Side-chain changes in an antibody Fv modelled against a staphylococcal XRE family regulator

The target was an XRE family transcriptional regulator from Staphylococcus, with the sequence: MKARPLNYRDRRFMGYRIANFRTNAEETQVQFSSRYKVKSLAVIRWECGENIPKMNVLKQMAIDFNTTVEWILYGEGEKDERSPMDQTKSWNVR

The starting Fv, numbered sequentially along each chain, was: VH: QVQLKQSGPGLVAPSQSLSITCTVSGFSRSIYVVSWVRQPPGKGLEWLGVIWYNGRTDYNSALKSRLTISKDNSKSQVFLKMNSLQSEDTARYYCASHDMGPEAIDYWGQGTSVTVSA VL: DVLMTQSPLSLPVSLGDQASISCRSSQSLLKSNSAYIQEWYLQKPGQSPKLLIYKVSNRASGVPNRFSGSGSGTDFTLKISRVEAEDLGVYYCFQTWKLPETFGGGTKLEIK

A model of the two together, with the target as the first chain:
């Protein structure tokens, strides 16, 4: 699979999706960084859209959160049953 | 349900500053993206800027020197401040939020009518 | 800045007609197949704008399938297959590819 280039808006949305994985797992950025053997600054930079995670990290993250690399990067591809993107439906209050 | 409610002054003297508050409710978390848009009377829409969920901002380059967008997550409020107002800044100012899920849904404030007397 | 030029400025129609609104950008927007390039908004009289189409061709939640978006590069189109009274208002194209994000000038859809 060949990755498409990402513009600034795509990186911001990717960062949002990654932040949702972390917050739905109730983890700090330090705890989340331990999953991928990176510094917490790397997580901060992913979440603000400055950096894209390396492919090996993306593949592991897709496994961890039952999704795809395509969904993490672009918000495209197969439906993720645990998707954090349904924030407005108040799923946490049930 | 998600709601954006705006408050702020309706009439502003020239060279004064504008401050508008957008209060966001109904999200289950403090993770939201807010954009600001204005519309002069009888004219089209103009994008002003955006504050991302993590507090980063991007601004309209023509207005960047006079414009500040900020937020207070503890109060679920987003603020628009614009300095040195002139008559061409007369407009209806909107805040809007985006759901970044698989089905995009936008939410808009009611708008704040701002008049800058000549 | 990317200039978005809409045509026509006013589009009178009869109910049930097909309507087509064009938007042209001053720069090519498509450097990749990225998700957020171009959007369409509808502003009904006295209301806030509302998202209709995002990512060029995706309908927002609750938008009827009679609305469709298409385009790439510099040319983008919104089509309404059968205009209903609730579709009347001003349509804006919007590009999200480059900063600052910019709206087109608007197209008023109105009854003949």
């Amino acid at each position: 699979m060949k990755a498409r280039p990402l513009n600034y808006r795509d990186r911001r949305f990717m960062g949002y999706r990654i932040a949702n994985f972390r917050t739905n797992a109730e983890e700090t950025q330090v705890q989340f960084s331990s999953r991928y053997k990176v510094k917490s600054l790397a997580v901060i930079r992913w979440e603000c859209g400055e950096n894209i995670p390396k492919m090996n990290v993306l593949k592991q993250m897709a496994i961890d959160f039952n999704t795809t690399v395509e969904w993490i990067l672009y918000g495209e591809g197969e439906k993720d049953e645990r998707s954090p993107m349904d924030q407005t439906k108040s799923w946490n209050v049930r | 349900q998600v709601q954006l409610k705006q408050s702020g002054p309706g009439l502003v003297a020239p060279s004064q500053s504008l401050s508008i508050t957008c209060t966001v409710s109904g999200f289950s978390r403090s993770i939201y993206v807010v954009s600001w848009v204005r519309q002069p009377p009888g004219k089209g829409l103009e994008w002003l800027g955006v504050i991302w969920y993590n507090g980063r901002t991007d601004y309209n380059s023509a207005l960047k020197s006079r414009l500040t967008i900020s937020k207070d997550n503890s109060k679920s409020q987003v603020f628009l401040k614009m300095n040195s107002l002139q008559s061409e800044d007369t407009a209806r100012y909107y805040c809007a939020s985006h759901d970044m899920g698989p089905e995009a849904i936008d939410y808009w404030g009611q708008g704040t009518s701002v008049t800058v007397s000549a | 800045d990317v200039l978005m030029t809409q045509s026509p400025l006013s589009l009178p129609v009869s109910l049930g007609d097909q309507a087509s609104i064009s938007c042209r950008s001053s720069q090519s927007l498509l450097k990749s197949n990225s998700a957020y390039i171009q959007e369409w908004y509808l502003q009904k009289p006295g209301q806030s704008p509302k998202l209709l189409i995002y990512k060029v061709s995706n309908r927002a939640s609750g938008v009827p399938n009679r609305f469709s978006g298409s385009g790439s590069g510099t040319d983008f189109t919104l089509k309404i297959s059968r205009v209903e009274a609730e579709d009347l208002g001003v349509y804006y194209c919007f590009q999200t590819w480059k900063l600052p994000e910019t709206f087109g000038g608007g197209t008023k859809l109105e009854i003949k």

All structures and binding outcomes described here are computed predictions, and none was tested experimentally.

Carrying S to K at position 34 and L to F at position 99 of the light chain, the first mutant was predicted to bind more weakly than the starting design, which remained the baseline. Neither could be placed reliably on the target, so no contacts explain the difference.

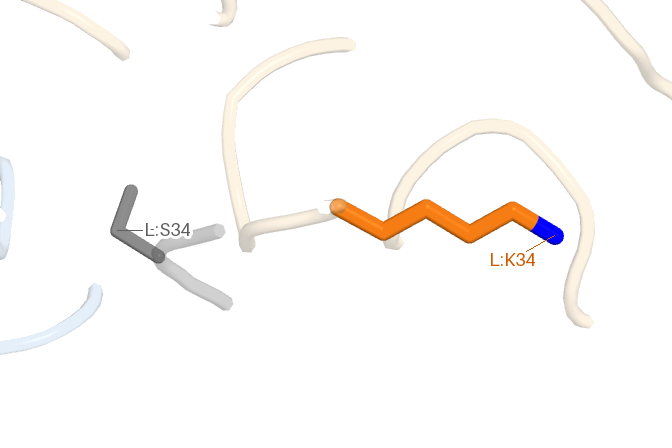
Light S to K at position 34, with no target residue near enough to draw; close-ups show old side chains in gray, new ones in orange and target residues in blue. Only one of the repeated predictions is pictured each time, with dashes for its possible hydrogen bonds; only those that persist from model to model count as bonds in the text.

For heavy S to R at position 28, the computed verdict was an equivalent binder. The longer, charged side chain in CDR-H1 left the binding mode unresolved and was not retained.

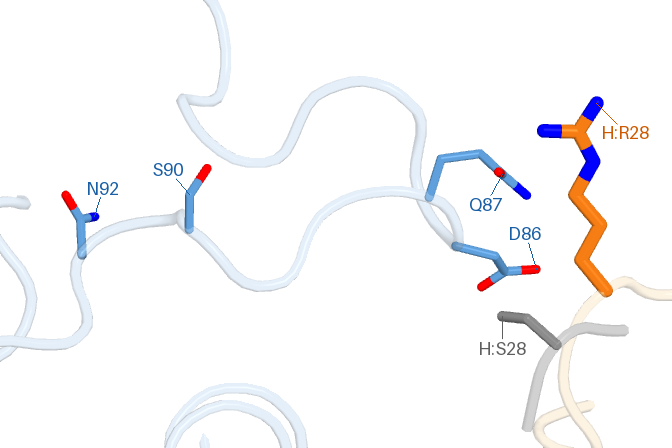
Heavy S to R at position 28, with target D86, Q87, S90 and N92.

In terms of predicted binding, the mutant combining heavy D to A at position 58, heavy Y to F at position 107 and light A to T at position 35 was impaired. It too lacked a dependable placement from which to infer a cause.

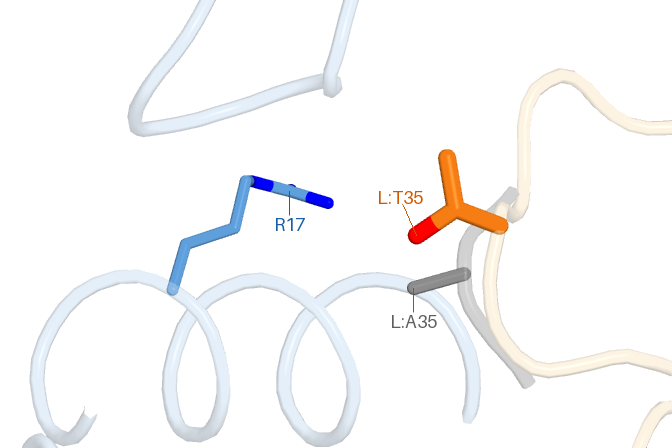
Light A to T at position 35, with target R17.

Three heavy-chain changes, Y to H at position 53, M to I at position 100 and G to T at position 101, were set against the baseline, and modelled binding was far superior. A well-defined complex now emerged. In CDR-H2, H53 lay against target G15 and Y16 and hydrogen-bonded to the backbone of target E47. In CDR-H3, I100 nestled among target Y16, R17, N20 and W71, while T101 met target W71 and G75. The branched side chains may have stiffened the loop while covering this partly aromatic surface, although no change could be credited individually. This mutant became the baseline.

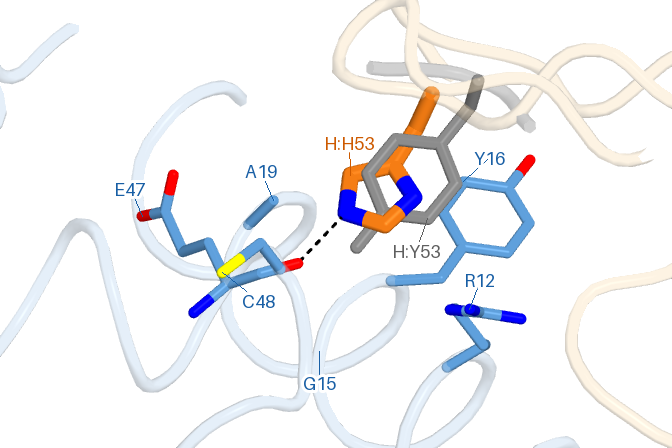
Heavy Y to H at position 53, with target G15, Y16, A19 and E47.

Next to that baseline, the mutant with heavy H to D at position 98 was expected to bind far worse. H98 had hydrogen-bonded to target R9 and rested on target F13; with aspartate, the complex was no longer well defined. Although an acid might seem a natural partner for arginine, it probably could not replace a ring beside the phenylalanine.

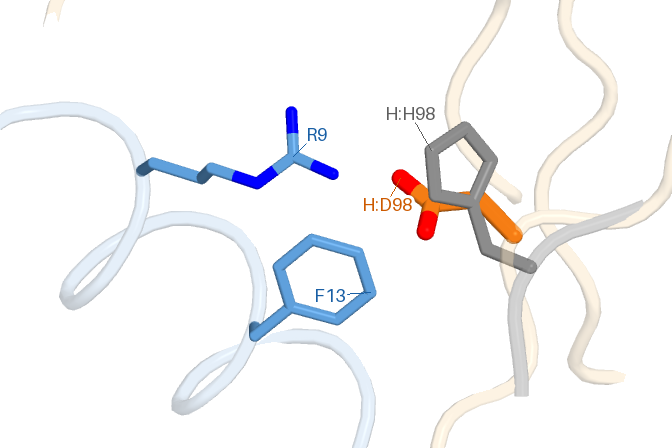
Heavy H to D at position 98, with target R9 and F13.

Following light I to Y at position 37 and W to L at position 97, the target was predicted to be bound better. I37 in CDR-L1 had only grazed target N7, whereas Y37 contacted target N7 and D10 and hydrogen-bonded to the latter, as suits a long ring tipped with a hydroxyl. In CDR-L3, the marginal contacts of W97 with target N7 and Y8 gave way to a hydrogen bond from the L97 backbone to N7. Heavy R29 also gained contacts with target T23 and a salt bridge with target E26. Both changes were carried forward.

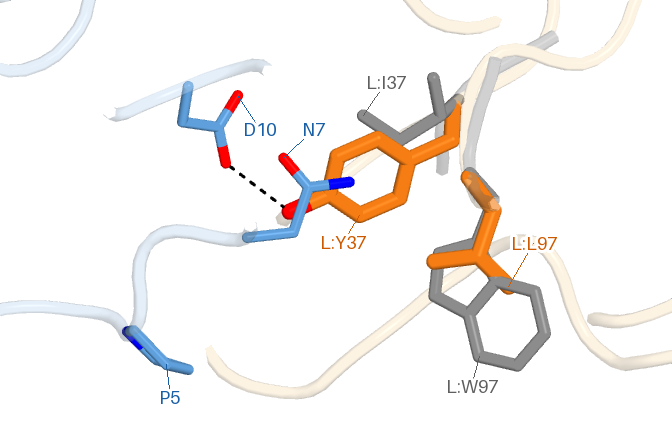
Light I to Y at position 37 and W to L at position 97, with target P5, N7 and D10.

With light K to Y at position 31, the modelled interaction was stronger than that of the baseline. The lysine had made no persistent contact, but the tyrosine lay along target P5, L6 and N7. Covering this loop with a broad ring apparently outweighed the loss of two hydrogen bonds, from light L97 to target N7 and from light E101 to target Y8. Y31 joined the baseline.

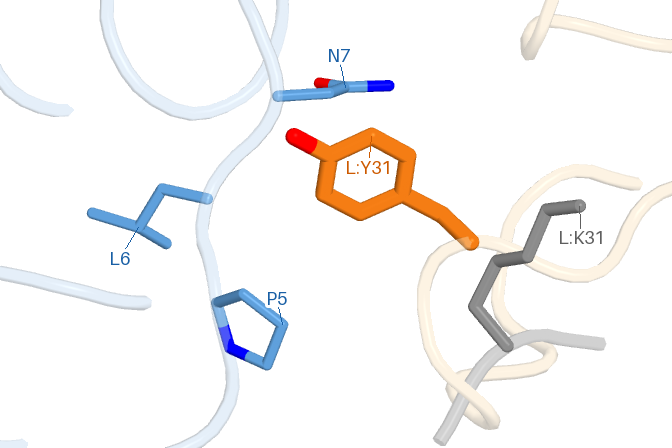
Light K to Y at position 31, with target P5, L6 and N7.

Heavy I to L at position 31 was judged, in prediction, an equivalent binder. Leucine kept the backbone hydrogen bond to target Y16 and the packing with target A19, N20 and T23, losing only the packing with Y16. This helical surface seemed to tolerate a reshaped hydrophobic side chain of equal size. The baseline kept isoleucine.

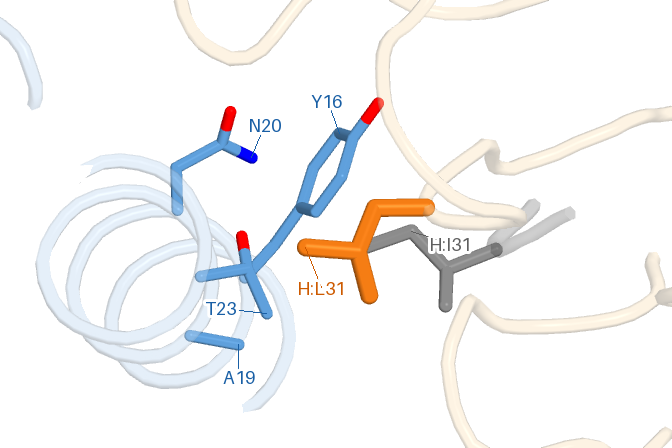
Heavy I to L at position 31, with target Y16, A19, N20 and T23.

Computed binding of the mutant with heavy I to T at position 31 and light L to V at position 99 was severely impaired. T31 preserved the backbone bond to target Y16 but none of the isoleucine's packing, while V99 still touched target Y8. The Fv shifted, and despite new light-chain hydrogen bonds to target N7 and Y8, heavy I100 lost its backbone bond to target R17 and its contact with W71. The smaller, more polar threonine is the likelier cause, though it was not tested alone.

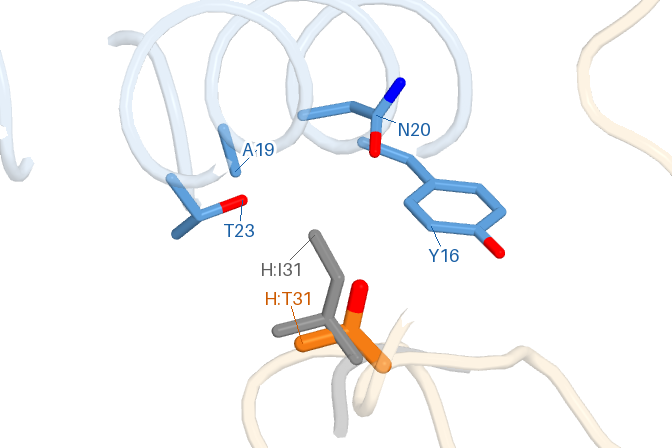
Heavy I to T at position 31, with target Y16, A19, N20 and T23.

When heavy W to V at position 52 was compared with the baseline, its predicted binding proved far inferior. The tryptophan had spanned target R12 and F13, whereas valine reached only R12. The Fv moved, and although some new contacts formed, heavy H53 lost its packing with target Y16 and its hydrogen bond to target E47, and heavy I100 left target W71. The large indole therefore appeared to position the neighbouring loops as well as to bury surface.

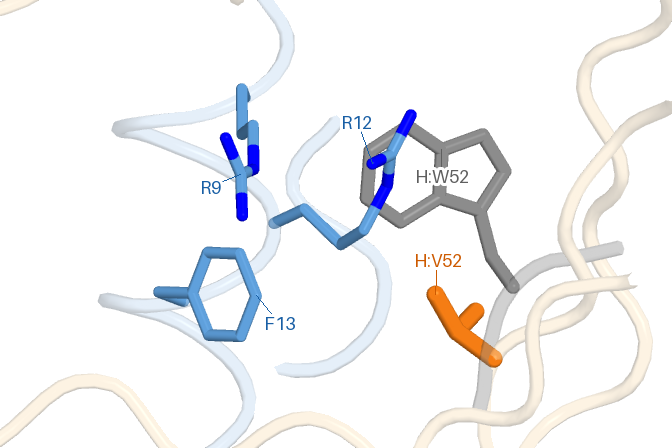
Heavy W to V at position 52, with target R9, R12 and F13.

Relative to the baseline, a mutant with heavy R to Y at position 29, heavy A to Y at position 104 and light L to I at position 99 was predicted to bind worse. Y29 traded the arginine's contacts with target T23 and its salt bridge with target E26 for packing against target N20. Y104 merely brushed target K89, where alanine had made no lasting contact, and I99 stayed on target Y8. The lost charge pair plausibly contributed.

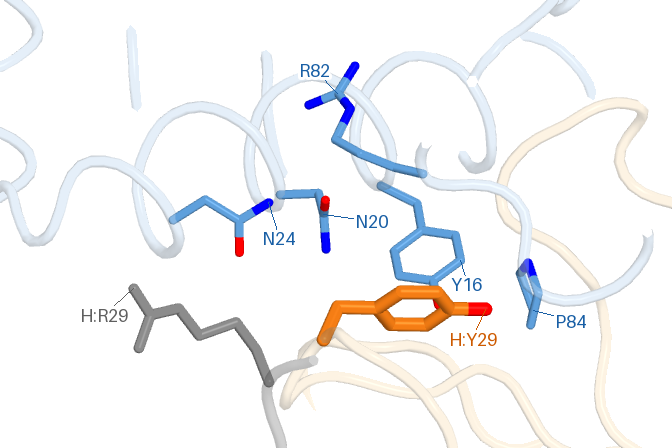
Heavy R to Y at position 29, with target Y16, N20 and N24.

After heavy Y to F at position 107 and light Y to W at position 36, the target was expected to be bound about as well as before. Neither residue at heavy 107 engaged the target consistently, and both rings at light 36 lay against target R4. With these contacts unaltered, the baseline stood.

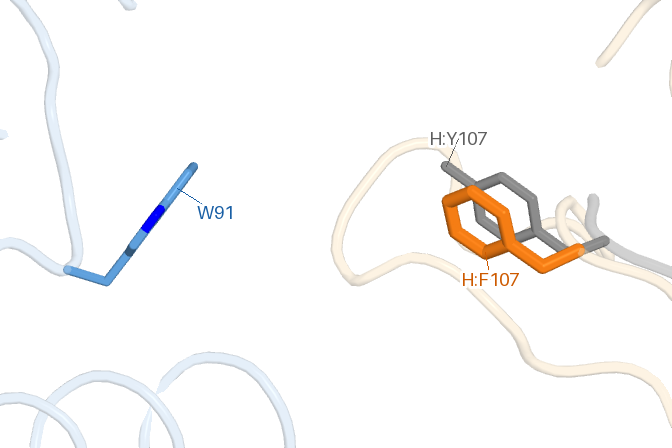
Heavy Y to F at position 107, with target W91.

Bearing heavy R to D at position 56 and P to G at position 102, the Fv formed a stronger predicted interaction than the baseline. R56 had paired with target E50 but sat close to the like charge of target R12. D56 instead formed a salt bridge with R12, taking over from heavy D58, which now hydrogen-bonded to target Y8. Heavy V33 gained contact with target F13, while heavy R29 and I31 lost hydrogen bonds to target T23 and Y16, respectively. Relieving the repulsion is an attractive explanation, but position 102, although without steady contact in either form, may have acted through loop flexibility. Both changes entered the baseline.

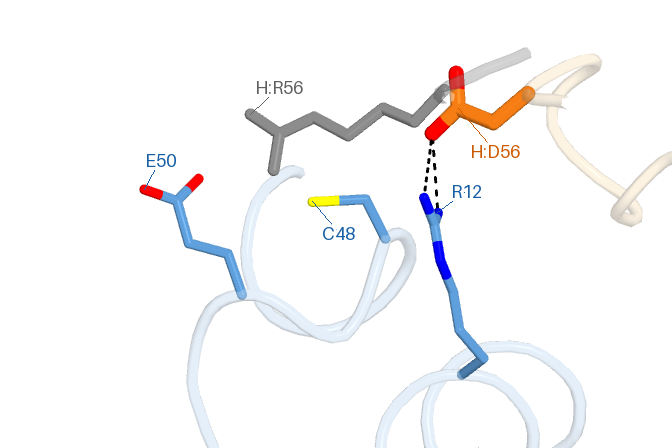
Heavy R to D at position 56, with target R12, C48 and E50.

For heavy W to Q at position 52 together with H to T at position 98, the prediction was a greatly impaired binder. T98 still touched target F13, but Q52, like valine earlier, kept target R12 and lost F13. The Fv shifted, heavy D58 left target Y8, and D58 replaced D56 as the partner of R12. This again suggested a need for tryptophan, although the two changes could not be separated.

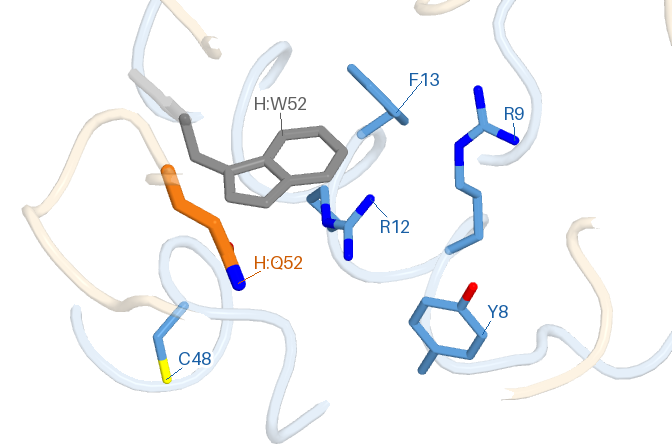
Heavy W to Q at position 52, with target Y8, R9, R12 and F13.

As for heavy I to V at position 31 combined with light Y to S at position 31 and Y to F at position 36, modelled binding was much poorer. Heavy V31 regained the backbone bond to target Y16 but lost target N20. Light S31 only skimmed target R4 and P5, giving up the tyrosine's coverage of P5 to N7, while F36 remained on R4. The Fv shifted, and new salt bridges to target R9 and R12 came with the loss of heavy-chain contacts to target F13, R17 and W71. Shrinking two interface side chains probably loosened the fit.

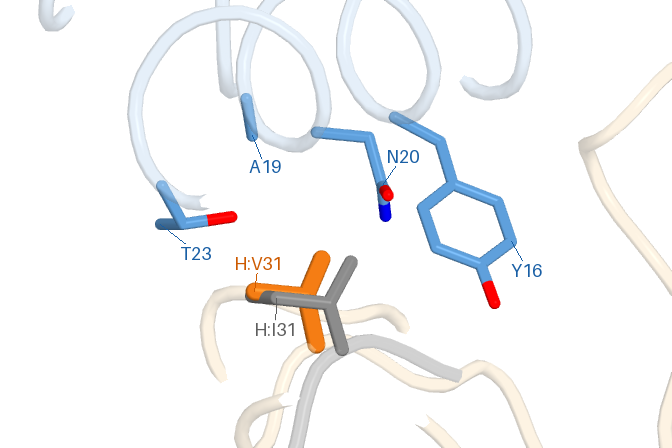
Heavy I to V at position 31, with target Y16, A19, N20 and T23.

The best design overall was therefore the mutant that introduced heavy D56 and G102. It also carried heavy H53, I100 and T101 and light Y31, Y37 and L97, and was predicted to bind far better than the starting Fv, through a confidently modelled interface.

Its sequence was: VH: QVQLKQSGPGLVAPSQSLSITCTVSGFSRSIYVVSWVRQPPGKGLEWLGVIWHNGDTDYNSALKSRLTISKDNSKSQVFLKMNSLQSEDTARYYCASHDITGEAIDYWGQGTSVTVSA VL: DVLMTQSPLSLPVSLGDQASISCRSSQSLLYSNSAYYQEWYLQKPGQSPKLLIYKVSNRASGVPNRFSGSGSGTDFTLKISRVEAEDLGVYYCFQTLKLPETFGGGTKLEIK

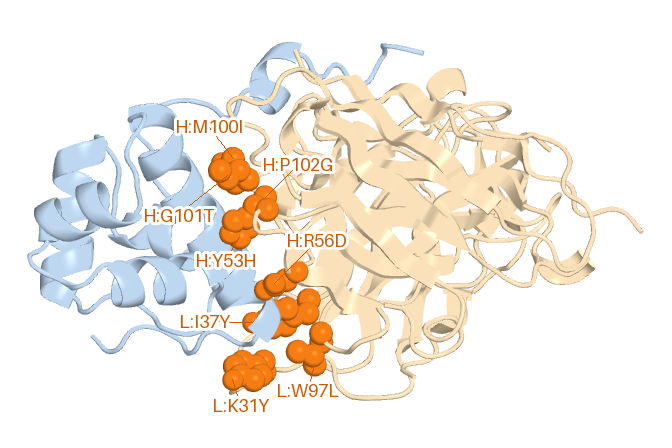
The final complex, with the target in pale blue, the binder in pale orange and side chains differing from the start as orange spheres.

Taken together, the predictions favored close coverage of the target's helical surface from R12 to T23 and of nearby W71. On the heavy chain, this meant tryptophan at 52 and histidine at 98 around target F13, isoleucine or leucine at 31, and the jointly introduced H53, I100 and T101 around target Y16 and W71. Complementary charges flanked this core, with heavy D56 facing target R12 and heavy R29 facing target E26. On the light chain, the models favored tyrosines at 31 and 37 along target P5 to D10, and tolerated another aromatic at 36. They argued against smaller residues at heavy 31, heavy 52 or light 31, an acid at heavy 98 and a positive charge beside target R12, with the evidence clearest at heavy 52 and 98, where the changes were made singly.